The starting design is a 65-residue minibinder that rests its first and third helices against a largely helical surface of a DUF732 domain-containing protein from Rhodococcus. Every structure and binding outcome here is a computational prediction, and none comes from an assay.

Target sequence: MTHIRRIRSLTALLPLTAVLLGGCSAASSEPASADGAACVDATLPNATAEELVDVLRPRGDGTADSVEQNLVDQFAAARPAQVERVEQSAVFKNVPEDGDAGFAGAVCADSRWDDITAGAVTLSPRTERAAIISAGHGYCDAYEQMLPAAVSTGSWDDWAGFTVSMVGARQSALDAAKAAGRDSATEQQALEEETRALDAARQHICPQFEN

Starting binder sequence: MTRKERKRFYAESLINFFEKEEGVEFDEKTKKKIVDLSELYSPAQSFILVMRVDKIVTKIKKARR

This is the structural model for those sequences.
């Protein structure tokens, strides 16, 4: 019998987009280091396209042989095309000077990033920062991709409306906790953190997308 | 909550949000697809799942016409 391993990153366009953006959950396996020094360092330049793509590299659980070699090979084969895709994006081309540093500084203390940095593999401080920044680029890319349909269906037409749509699950979870008479602090924090990340992304990474 | 439980909870909250705010009703197959999709992304990358669900809602709304 022939064992053909599934290649998550090589299927339909959405899985490729997910690997570029969603692979961070699989690659982020190290808890944030003390104080998050690299993340708050305002002197670091904007992330390169290579850095944004390389946050998606398979890293395993920190044991020497835990990383699946087939996934490593698939990532390496796809890397040049993924880097080119980032380099050609309007969002990446238009990031203001120091924009990535502004985003990272605004959000890097937030607990939502624990999943990016949690795990058994030590990330360099620069790689951890790039993983956080990649989420900011992701919001900007999502806005650009979703805007035409949102306008044509009358759903929303600016960043404020986009924000309501993006945090809707957080708002729904908060409303449900309140309706049940439960402590809602966790849901309130999740809503605040995602709203802060959206605000920081527009302000620092894609300010061309006005309210 | 475990990481998997957080992803499922987020997906369920997103389903409820879109059903309520967009006036749509997802069938059970679609709800399962959304929950399964949530397994692919970190909670911090929830915007990808929102984009996928928004596409489904748009398709449902266009089919009503």
């Amino acid at each position: 019998m022939t064992h053909i391993r599934r290649i998550r990153s090589l299927t339909a366009l959405l899985p490729l987009t997910a690997v570029l953006l969603g692979g961070c959950s699989a690659a982020s396996s190290e808890p944030a280091s003390a104080d998050g020094a690299a993340c708050v360092d305002a002197t670091l330049p904007n992330a390169t396209a290579e850095e944004l793509v390389d946050v998606l590299r398979p890293r395993g659980d920190g044991t020497a042989d835990s990383v699946e070699q087939n996934l490593v090979d698939q990532f390496a084969a796809a890397r040049p095309a993924q880097v080119e895709r980032v380099e050609q994006s309007a969002v990446f081309k238009n990031v203001p000077e120091d924009g990535d540093a502004g985003f990272a500084g605004a959000v890097c203390a937030d607990s939502r990033w624990d999943d990016i940095t949690a795990g058994a593999v030590t990330l360099s401080p620069r790689t951890e920062r790039a993983a956080i920044i990649s989420a900011g680029h992701g919001y900007c890319d999502a806005y650009e991709q979703m805007l035409p349909a949102a306008v044509s269906t009358g759903s929303w037409d600016d960043w404020a409306g986009f924000t309501v749509s993006m945090v809707g699950a957080r708002q729904s979870a908060l409303d449900a906790a309140k309706a049940a008479g439960r402590d809602s602090a966790t849901e309130q924090q999740a809503l605040e953190e995602e709203t802060r990340a959206l605000d920081a992304a527009r302000q620092h990474i894609c300010p061309q997308f006005e309210n | 909550m475990t990481r998997k439980e957080r992803k499922r909870f987020y997906a369920e909250s997103l389903i409820n949000f879109f059903e309520k705010e967009e006036g749509v009703e997802f069938d059970e197959k679609t709800k399962k697809k959304i929950v399964d999709l949530s397994e692919l992304y970190s909670p911090a990358q929830s915007f990808i799942l929102v984009m996928r669900v928004d596409k489904i809602v748009t398709k449902i709304k266009k089919a009503r016409r």

On binder helix 1, Arg6 forms a salt bridge with target Asp115, while Phe9, Tyr10, Ser13, Leu14 and Phe17 line the target stretch from Gly168 to Ala173. On binder helix 3, Pro43 meets target Asp115, Ala44 meets target Trp113, and Ser46 hydrogen-bonds to target Glu194. Further along, Phe47 lies against target Gly138 and Tyr139, and Ile48 against target Leu21. Binder Val50, Met51 and Asp54 together cover target Ala142, Gln145, Met146 and Met166. Each swap is made in the binder and judged against the current lead, initially this starting design.

How would you rate p.Phe47Tyr as a change to binding?

Prediction: Beneficial, most likely. This helix 3 position keeps an aromatic ring against target Gly138 and Tyr139, and the pose shifts. The added hydroxyl may suit the ring's surroundings, though no new hydrogen bond appears to explain the gain. This design becomes the current lead, and Tyr47 is carried forward.

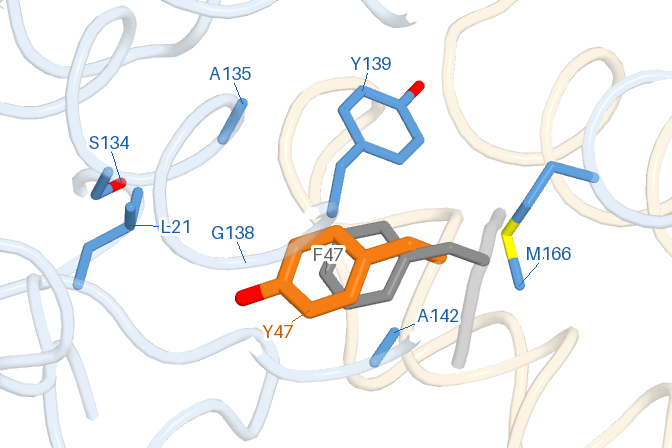
The p.Phe47Tyr swap, with the old side chain gray, the new one orange, and target residues including Gly138, Tyr139 and Met166 blue. In every panel, a dashed line is a polar contact in that particular model; the description keeps to bonds found in a majority of the models.

Could you tell me whether p.Gln45Val weakens or strengthens the binder's grip?

Prediction: It weakens it greatly. Gln45 on helix 3 only grazes target Leu56, yet with valine the binder has no reliable placement. Valine branches close to the backbone and is less comfortable in a helix, which may matter more than that light contact.

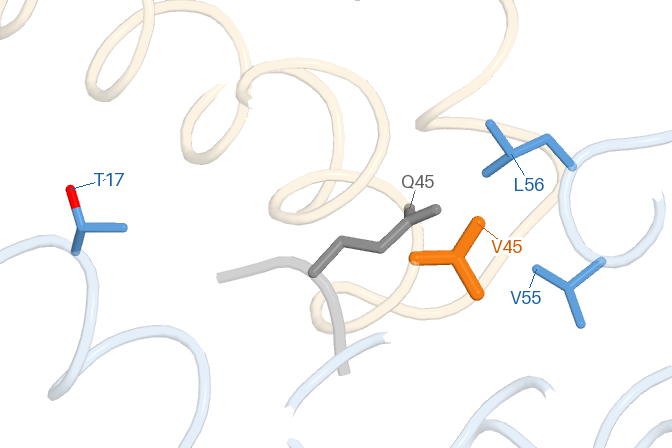
The p.Gln45Val swap with target Thr17, Val55 and Leu56.

In the model, does p.Ser13Leu tighten or loosen the complex?

Prediction: It loosens it sharply. Ser13 on helix 1 sits against target Ala169, and the leucine design finds no convincing fit. The helices probably approach too closely here to admit a much larger side chain.

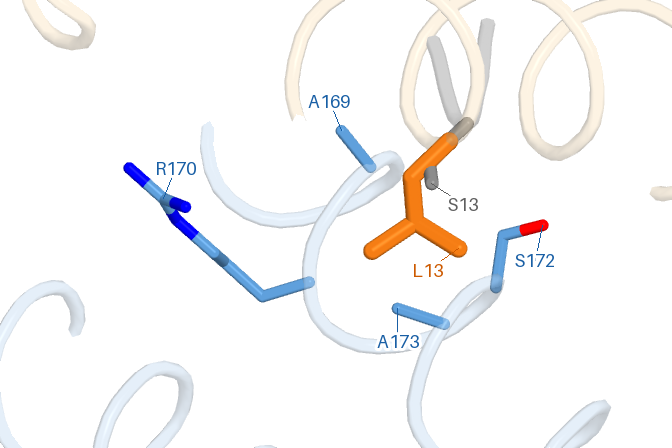
The p.Ser13Leu swap beside target Ala169, Arg170, Ser172 and Ala173.

How does p.Phe18Leu rate as a modification to binding?

Prediction: Very harmful, most likely. Phe18 on helix 1 merely brushes target Ser165, but leucine leaves the bound arrangement uncertain. So slight a contact does not explain the loss; perhaps the ring supports the binder's own fold.

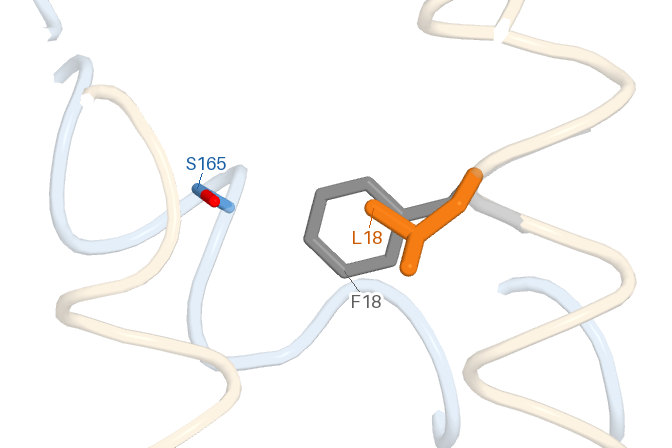
The p.Phe18Leu swap near target Ser165.

Would you say p.Arg6Tyr weakens or strengthens the hold on the target?

Prediction: It weakens it. Position 6 trades its salt bridge with target Asp115 for a hydrogen bond to target Arg170. The pose shifts, and binder Pro43, through its backbone, and Ser46 also gain hydrogen bonds to that arginine. These apparently fail to repay the lost charge pair.

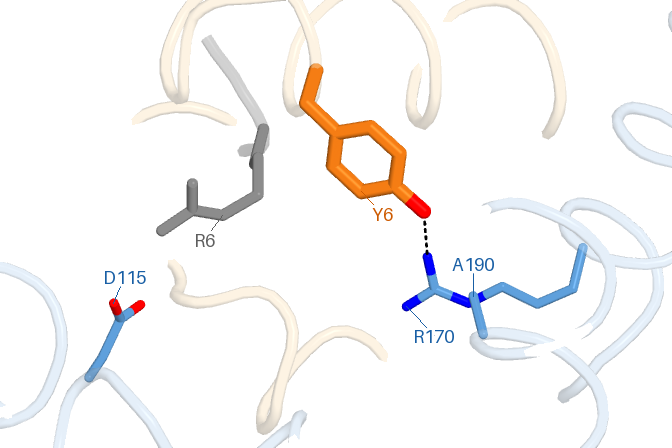
The p.Arg6Tyr swap with target Asp115, Arg170 and Ala190.

Does p.Ser46Lys tighten or loosen the modelled complex?

Prediction: It tightens it greatly. In the current lead, Ser46 on helix 3 only skims target Arg112, Tyr139, Arg170 and Glu194, and lysine finds no lasting partner at all. The binder resettles, however: Ser13 gains a backbone hydrogen bond with target Ser172, and Pro43 takes over from Ala44 in packing against target Trp113. The benefit therefore seems indirect. This design, carrying p.Ser46Lys + p.Phe47Tyr, becomes the current lead.

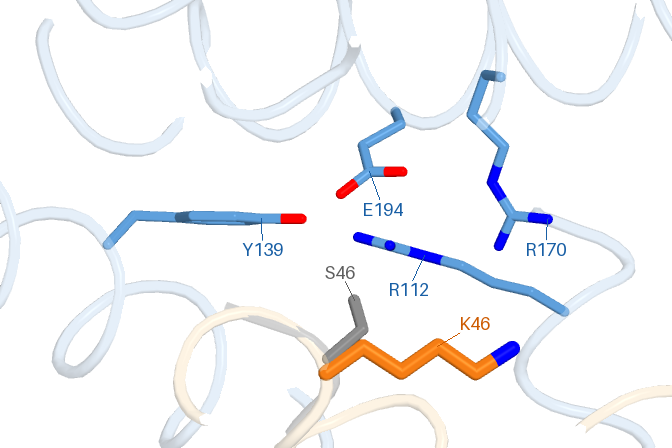
The p.Ser46Lys swap among target Arg112, Tyr139, Arg170 and Glu194.

What rating would you give p.Phe17Val for its effect on binding?

Prediction: Strongly harmful, most likely. Phe17 on helix 1 lies across target Ser165 and Gly168, whose small size leaves room for a broad ring. With valine, no dependable pose emerges, plausibly because the short side chain cannot span that surface.

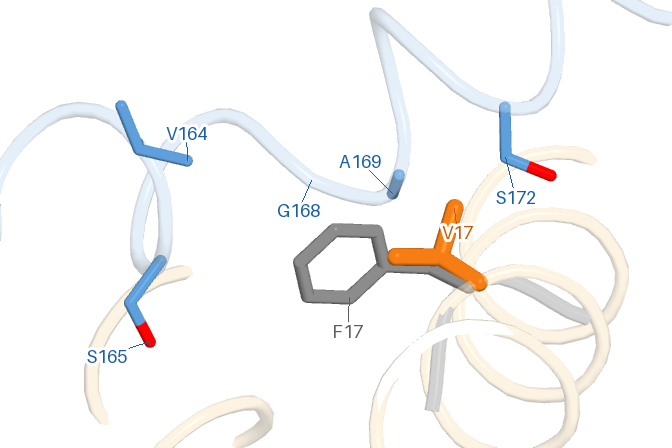
The p.Phe17Val swap facing target Val164, Ser165, Gly168 and Ala169.

Can you say whether p.Tyr47Pro weakens or strengthens the grip?

Prediction: It weakens it severely. Proline still contacts target Gly138 and Tyr139, and in the shifted pose binder Ala44 settles against target Ala135. Keeping the same neighbors is evidently not enough. Proline offers less surface than tyrosine and lacks a backbone amide hydrogen, so it may also distort helix 3.

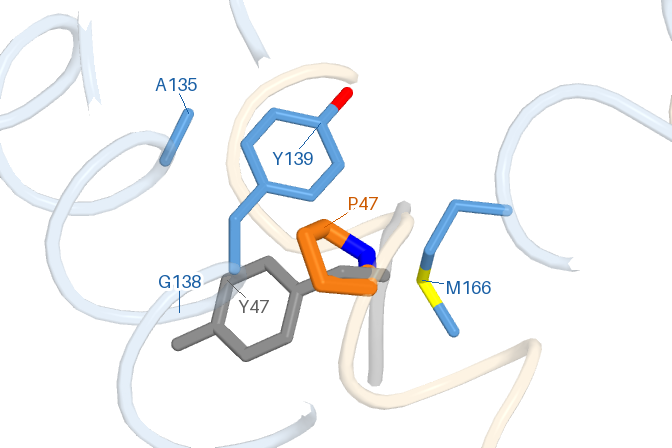
The p.Tyr47Pro swap with target Ala135, Gly138, Tyr139 and Met166.

Is the computed complex tighter or looser with p.Met51Lys?

Prediction: Much looser. Met51 on helix 3 nestles against target Ala142, Gln145 and Met146, whereas the lysine design cannot be placed with confidence. Lysine has similar reach, but burying its charge against this mostly nonpolar patch is probably costly.

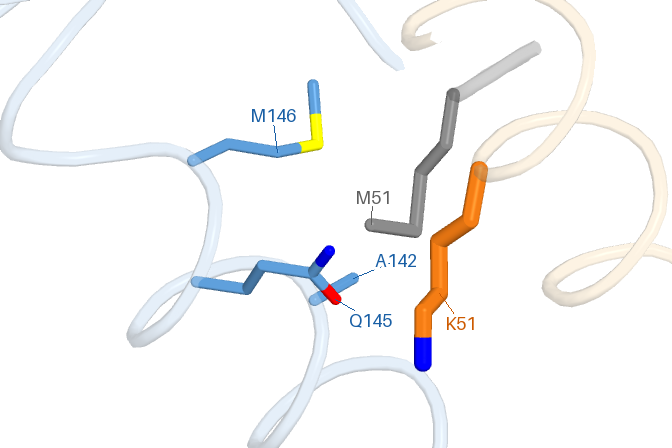
The p.Met51Lys swap beside target Ala142, Gln145 and Met146.

How should we rate p.Ala44Gly as a change to binding?

Prediction: Very harmful, most likely. Ala44 on helix 3 lightly touches target Trp113, Ile116, Ala131, Ser134 and Ala135. Glycine keeps only the glancing contacts with Trp113 and Ala135, and binder Pro43 loses its packing against target Trp113. The methyl group may both fill a small space and steady the helix.

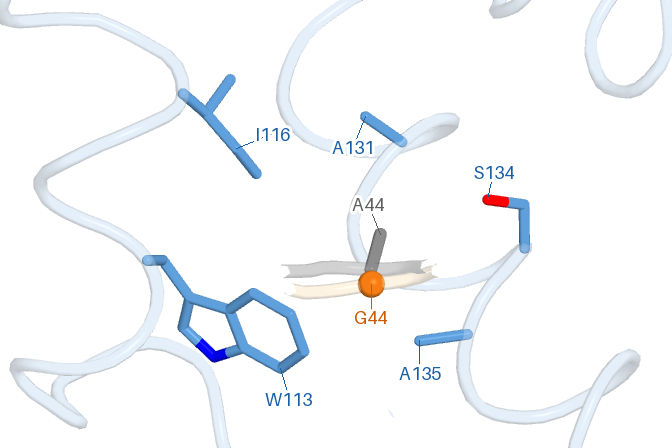
The p.Ala44Gly swap among target Trp113, Ile116, Ala131, Ser134 and Ala135.

Do you expect p.Gln45Met to weaken or strengthen the binder's hold?

Prediction: It weakens it. The faint contact at position 45 moves from target Leu56 to target Leu21 as the pose shifts, and binder Pro43 no longer rests on target Trp113. Methionine suits helices well, so helix preference alone seems insufficient to explain glutamine's advantage.

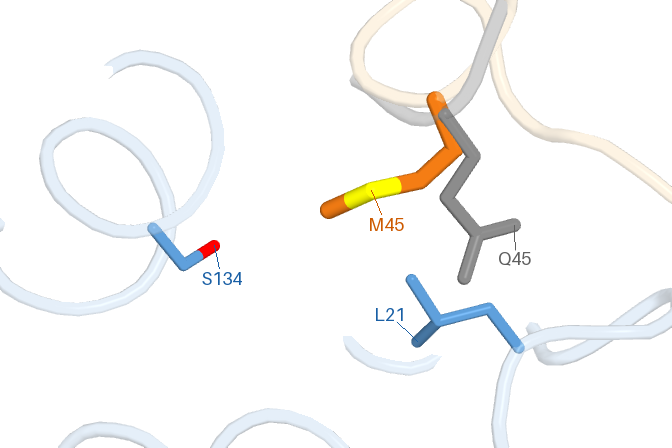
The p.Gln45Met swap with target Leu21 and Ser134.

In the model, does p.Gln45Glu tighten or loosen the complex?

Prediction: It loosens it. Glutamate grazes target Leu56 just as glutamine does, although the pose moves, so the contacts offer little explanation. Taken with valine and methionine, this suggests a preference for a neutral, polar side chain that sits easily in a helix.

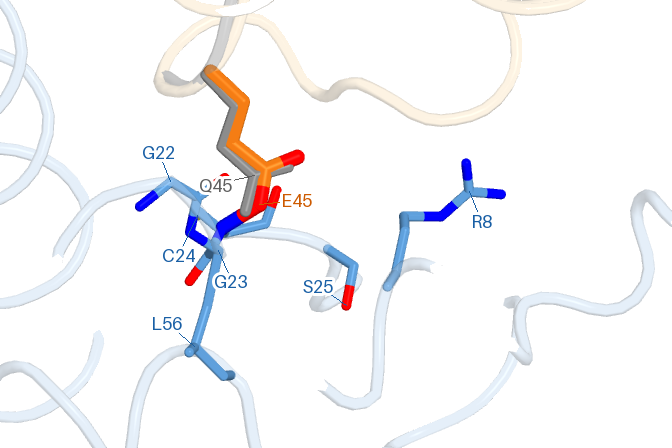
The p.Gln45Glu swap near target Arg8, Gly22 through Ser25, and Leu56.

How would you judge the effect of p.Tyr47Ile on binding?

Prediction: Highly harmful, most likely. Tyrosine covers target Gly138 and Tyr139, while isoleucine yields no trustworthy pose. Both phenylalanine and tyrosine offer a flat face that can lie over a glycine, and isoleucine and proline do not. Shape seems to count here beyond hydrophobicity alone.

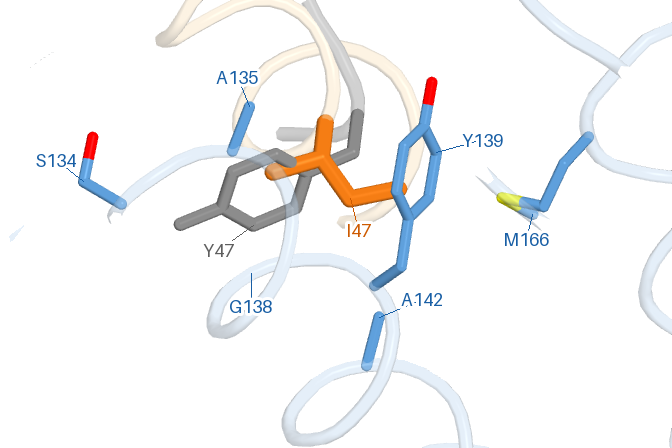
The p.Tyr47Ile swap with target Ala135, Gly138, Tyr139, Ala142 and Met166.

Could you advise whether p.Arg3Glu weakens or strengthens the grip?

Prediction: It weakens it. In the current lead, Arg3 on helix 1 leans on target Asp115 and hydrogen-bonds to its backbone. Glutamate retains only a passing contact. Its side chain cannot donate that hydrogen bond, and its negative charge probably repels the aspartate.

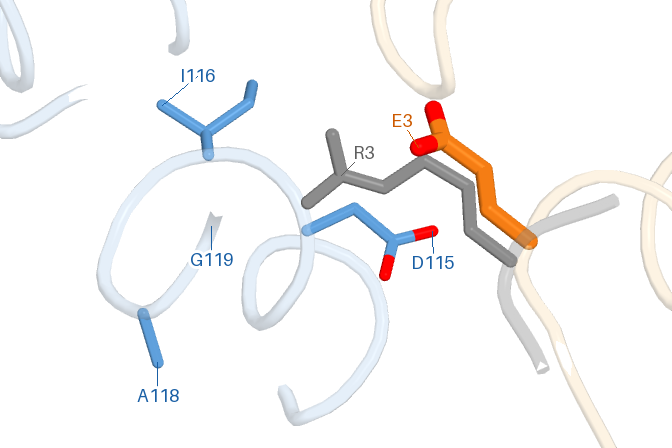
The p.Arg3Glu swap beside target Asp115, Ile116, Ala118 and Gly119.

Does the modelled complex tighten or loosen with p.Tyr10Met?

Prediction: It loosens greatly. Tyr10 on helix 1 presses against target Ala169 and Arg170, and the methionine design has no well-defined seat. A flexible chain likely cannot replace the broad, rigid surface that the ring presents to those residues.

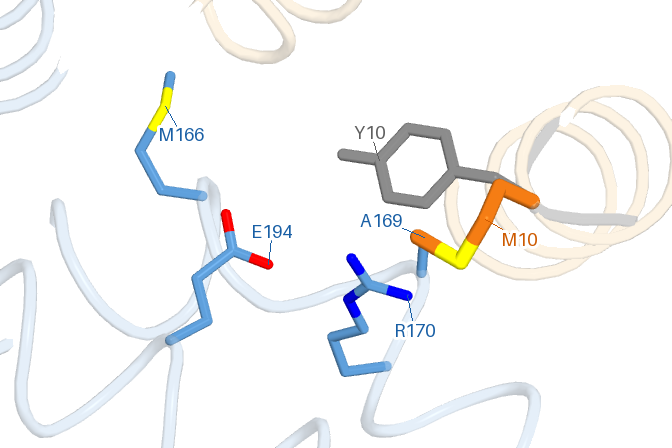
The p.Tyr10Met swap with target Met166, Ala169, Arg170 and Glu194.

How does p.Arg6His rate as a change to binding?

Prediction: Very harmful, most likely. The salt bridge to target Asp115 disappears, and histidine makes no persistent target contact. The pose shifts, with binder Ala44 replacing Pro43 against target Trp113. Histidine is shorter than arginine and mostly uncharged at neutral pH, so this design and the tyrosine one both suggest a need for a long, positive side chain.

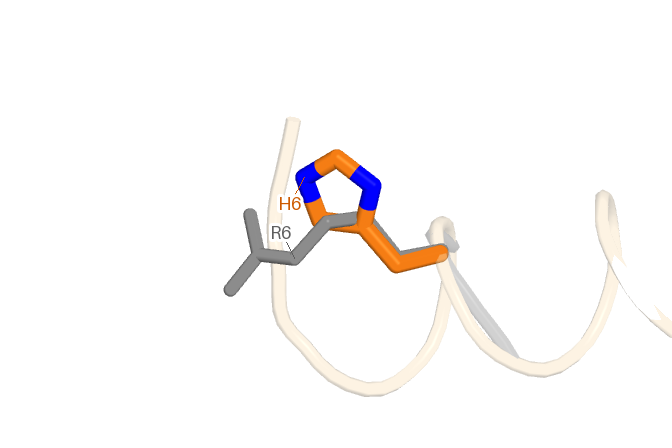
The p.Arg6His swap in close-up, with no target residue drawn.

Would p.Leu14Phe weaken or strengthen the hold on the target?

Prediction: It weakens it greatly. Leu14 on helix 1 fits against target Ala169, and phenylalanine leaves the binder without a credible placement. Binder Tyr10 and Ser13 already crowd that same alanine, so there may be no room for another ring.

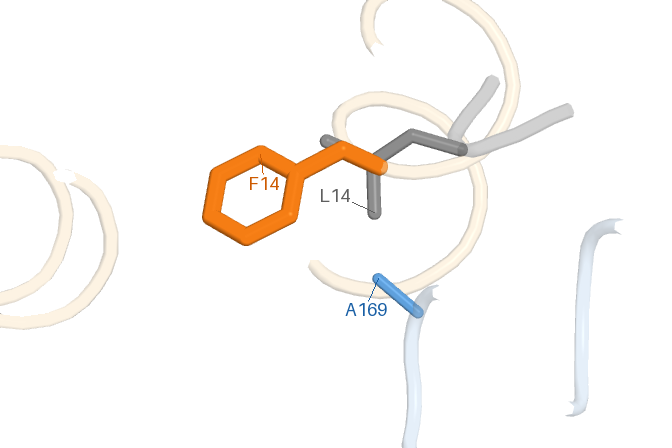
The p.Leu14Phe swap next to target Ala169.

The best design overall carries p.Ser46Lys + p.Phe47Tyr. Its predicted binding is far better than that of the starting design, and its interface is modelled with confidence.

Final binder sequence: MTRKERKRFYAESLINFFEKEEGVEFDEKTKKKIVDLSELYSPAQKYILVMRVDKIVTKIKKARR

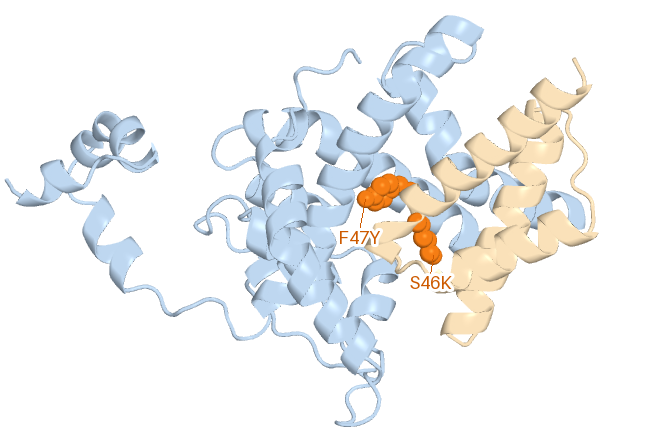
The whole final complex, with the target pale blue, the binder pale orange, and binder Lys46 and Tyr47 as orange spheres.

What, then, does this target want from a binder? Along binder helix 1, the predictions favor arginines at positions 3 and 6 to engage target Asp115. They favor aromatic rings at 10 and 17, a small serine at 13 and leucine at 14, all fitted to the target helix around Gly168 and Ala169. Binder Phe18 is also preferred to leucine despite its slight contact.

Along binder helix 3, they favor tyrosine at 47 over target Gly138 and Tyr139, and methionine at 51 against target Ala142, Gln145 and Met146. Binder Ala44, Gln45 and Lys46 touch the target little, yet each is preferred, possibly for how it seats the helix. Binder Phe9, Pro43, Val50 and Asp54 also carry the modelled interface, though no swap tests them.

The predictions argue against removing the positive charges near target Asp115, replacing the tested rings with nonaromatic side chains, adding bulk around target Ala169, or putting lysine at binder position 51. They also disfavor glycine at 44, valine, methionine or glutamate at 45, and proline at 47.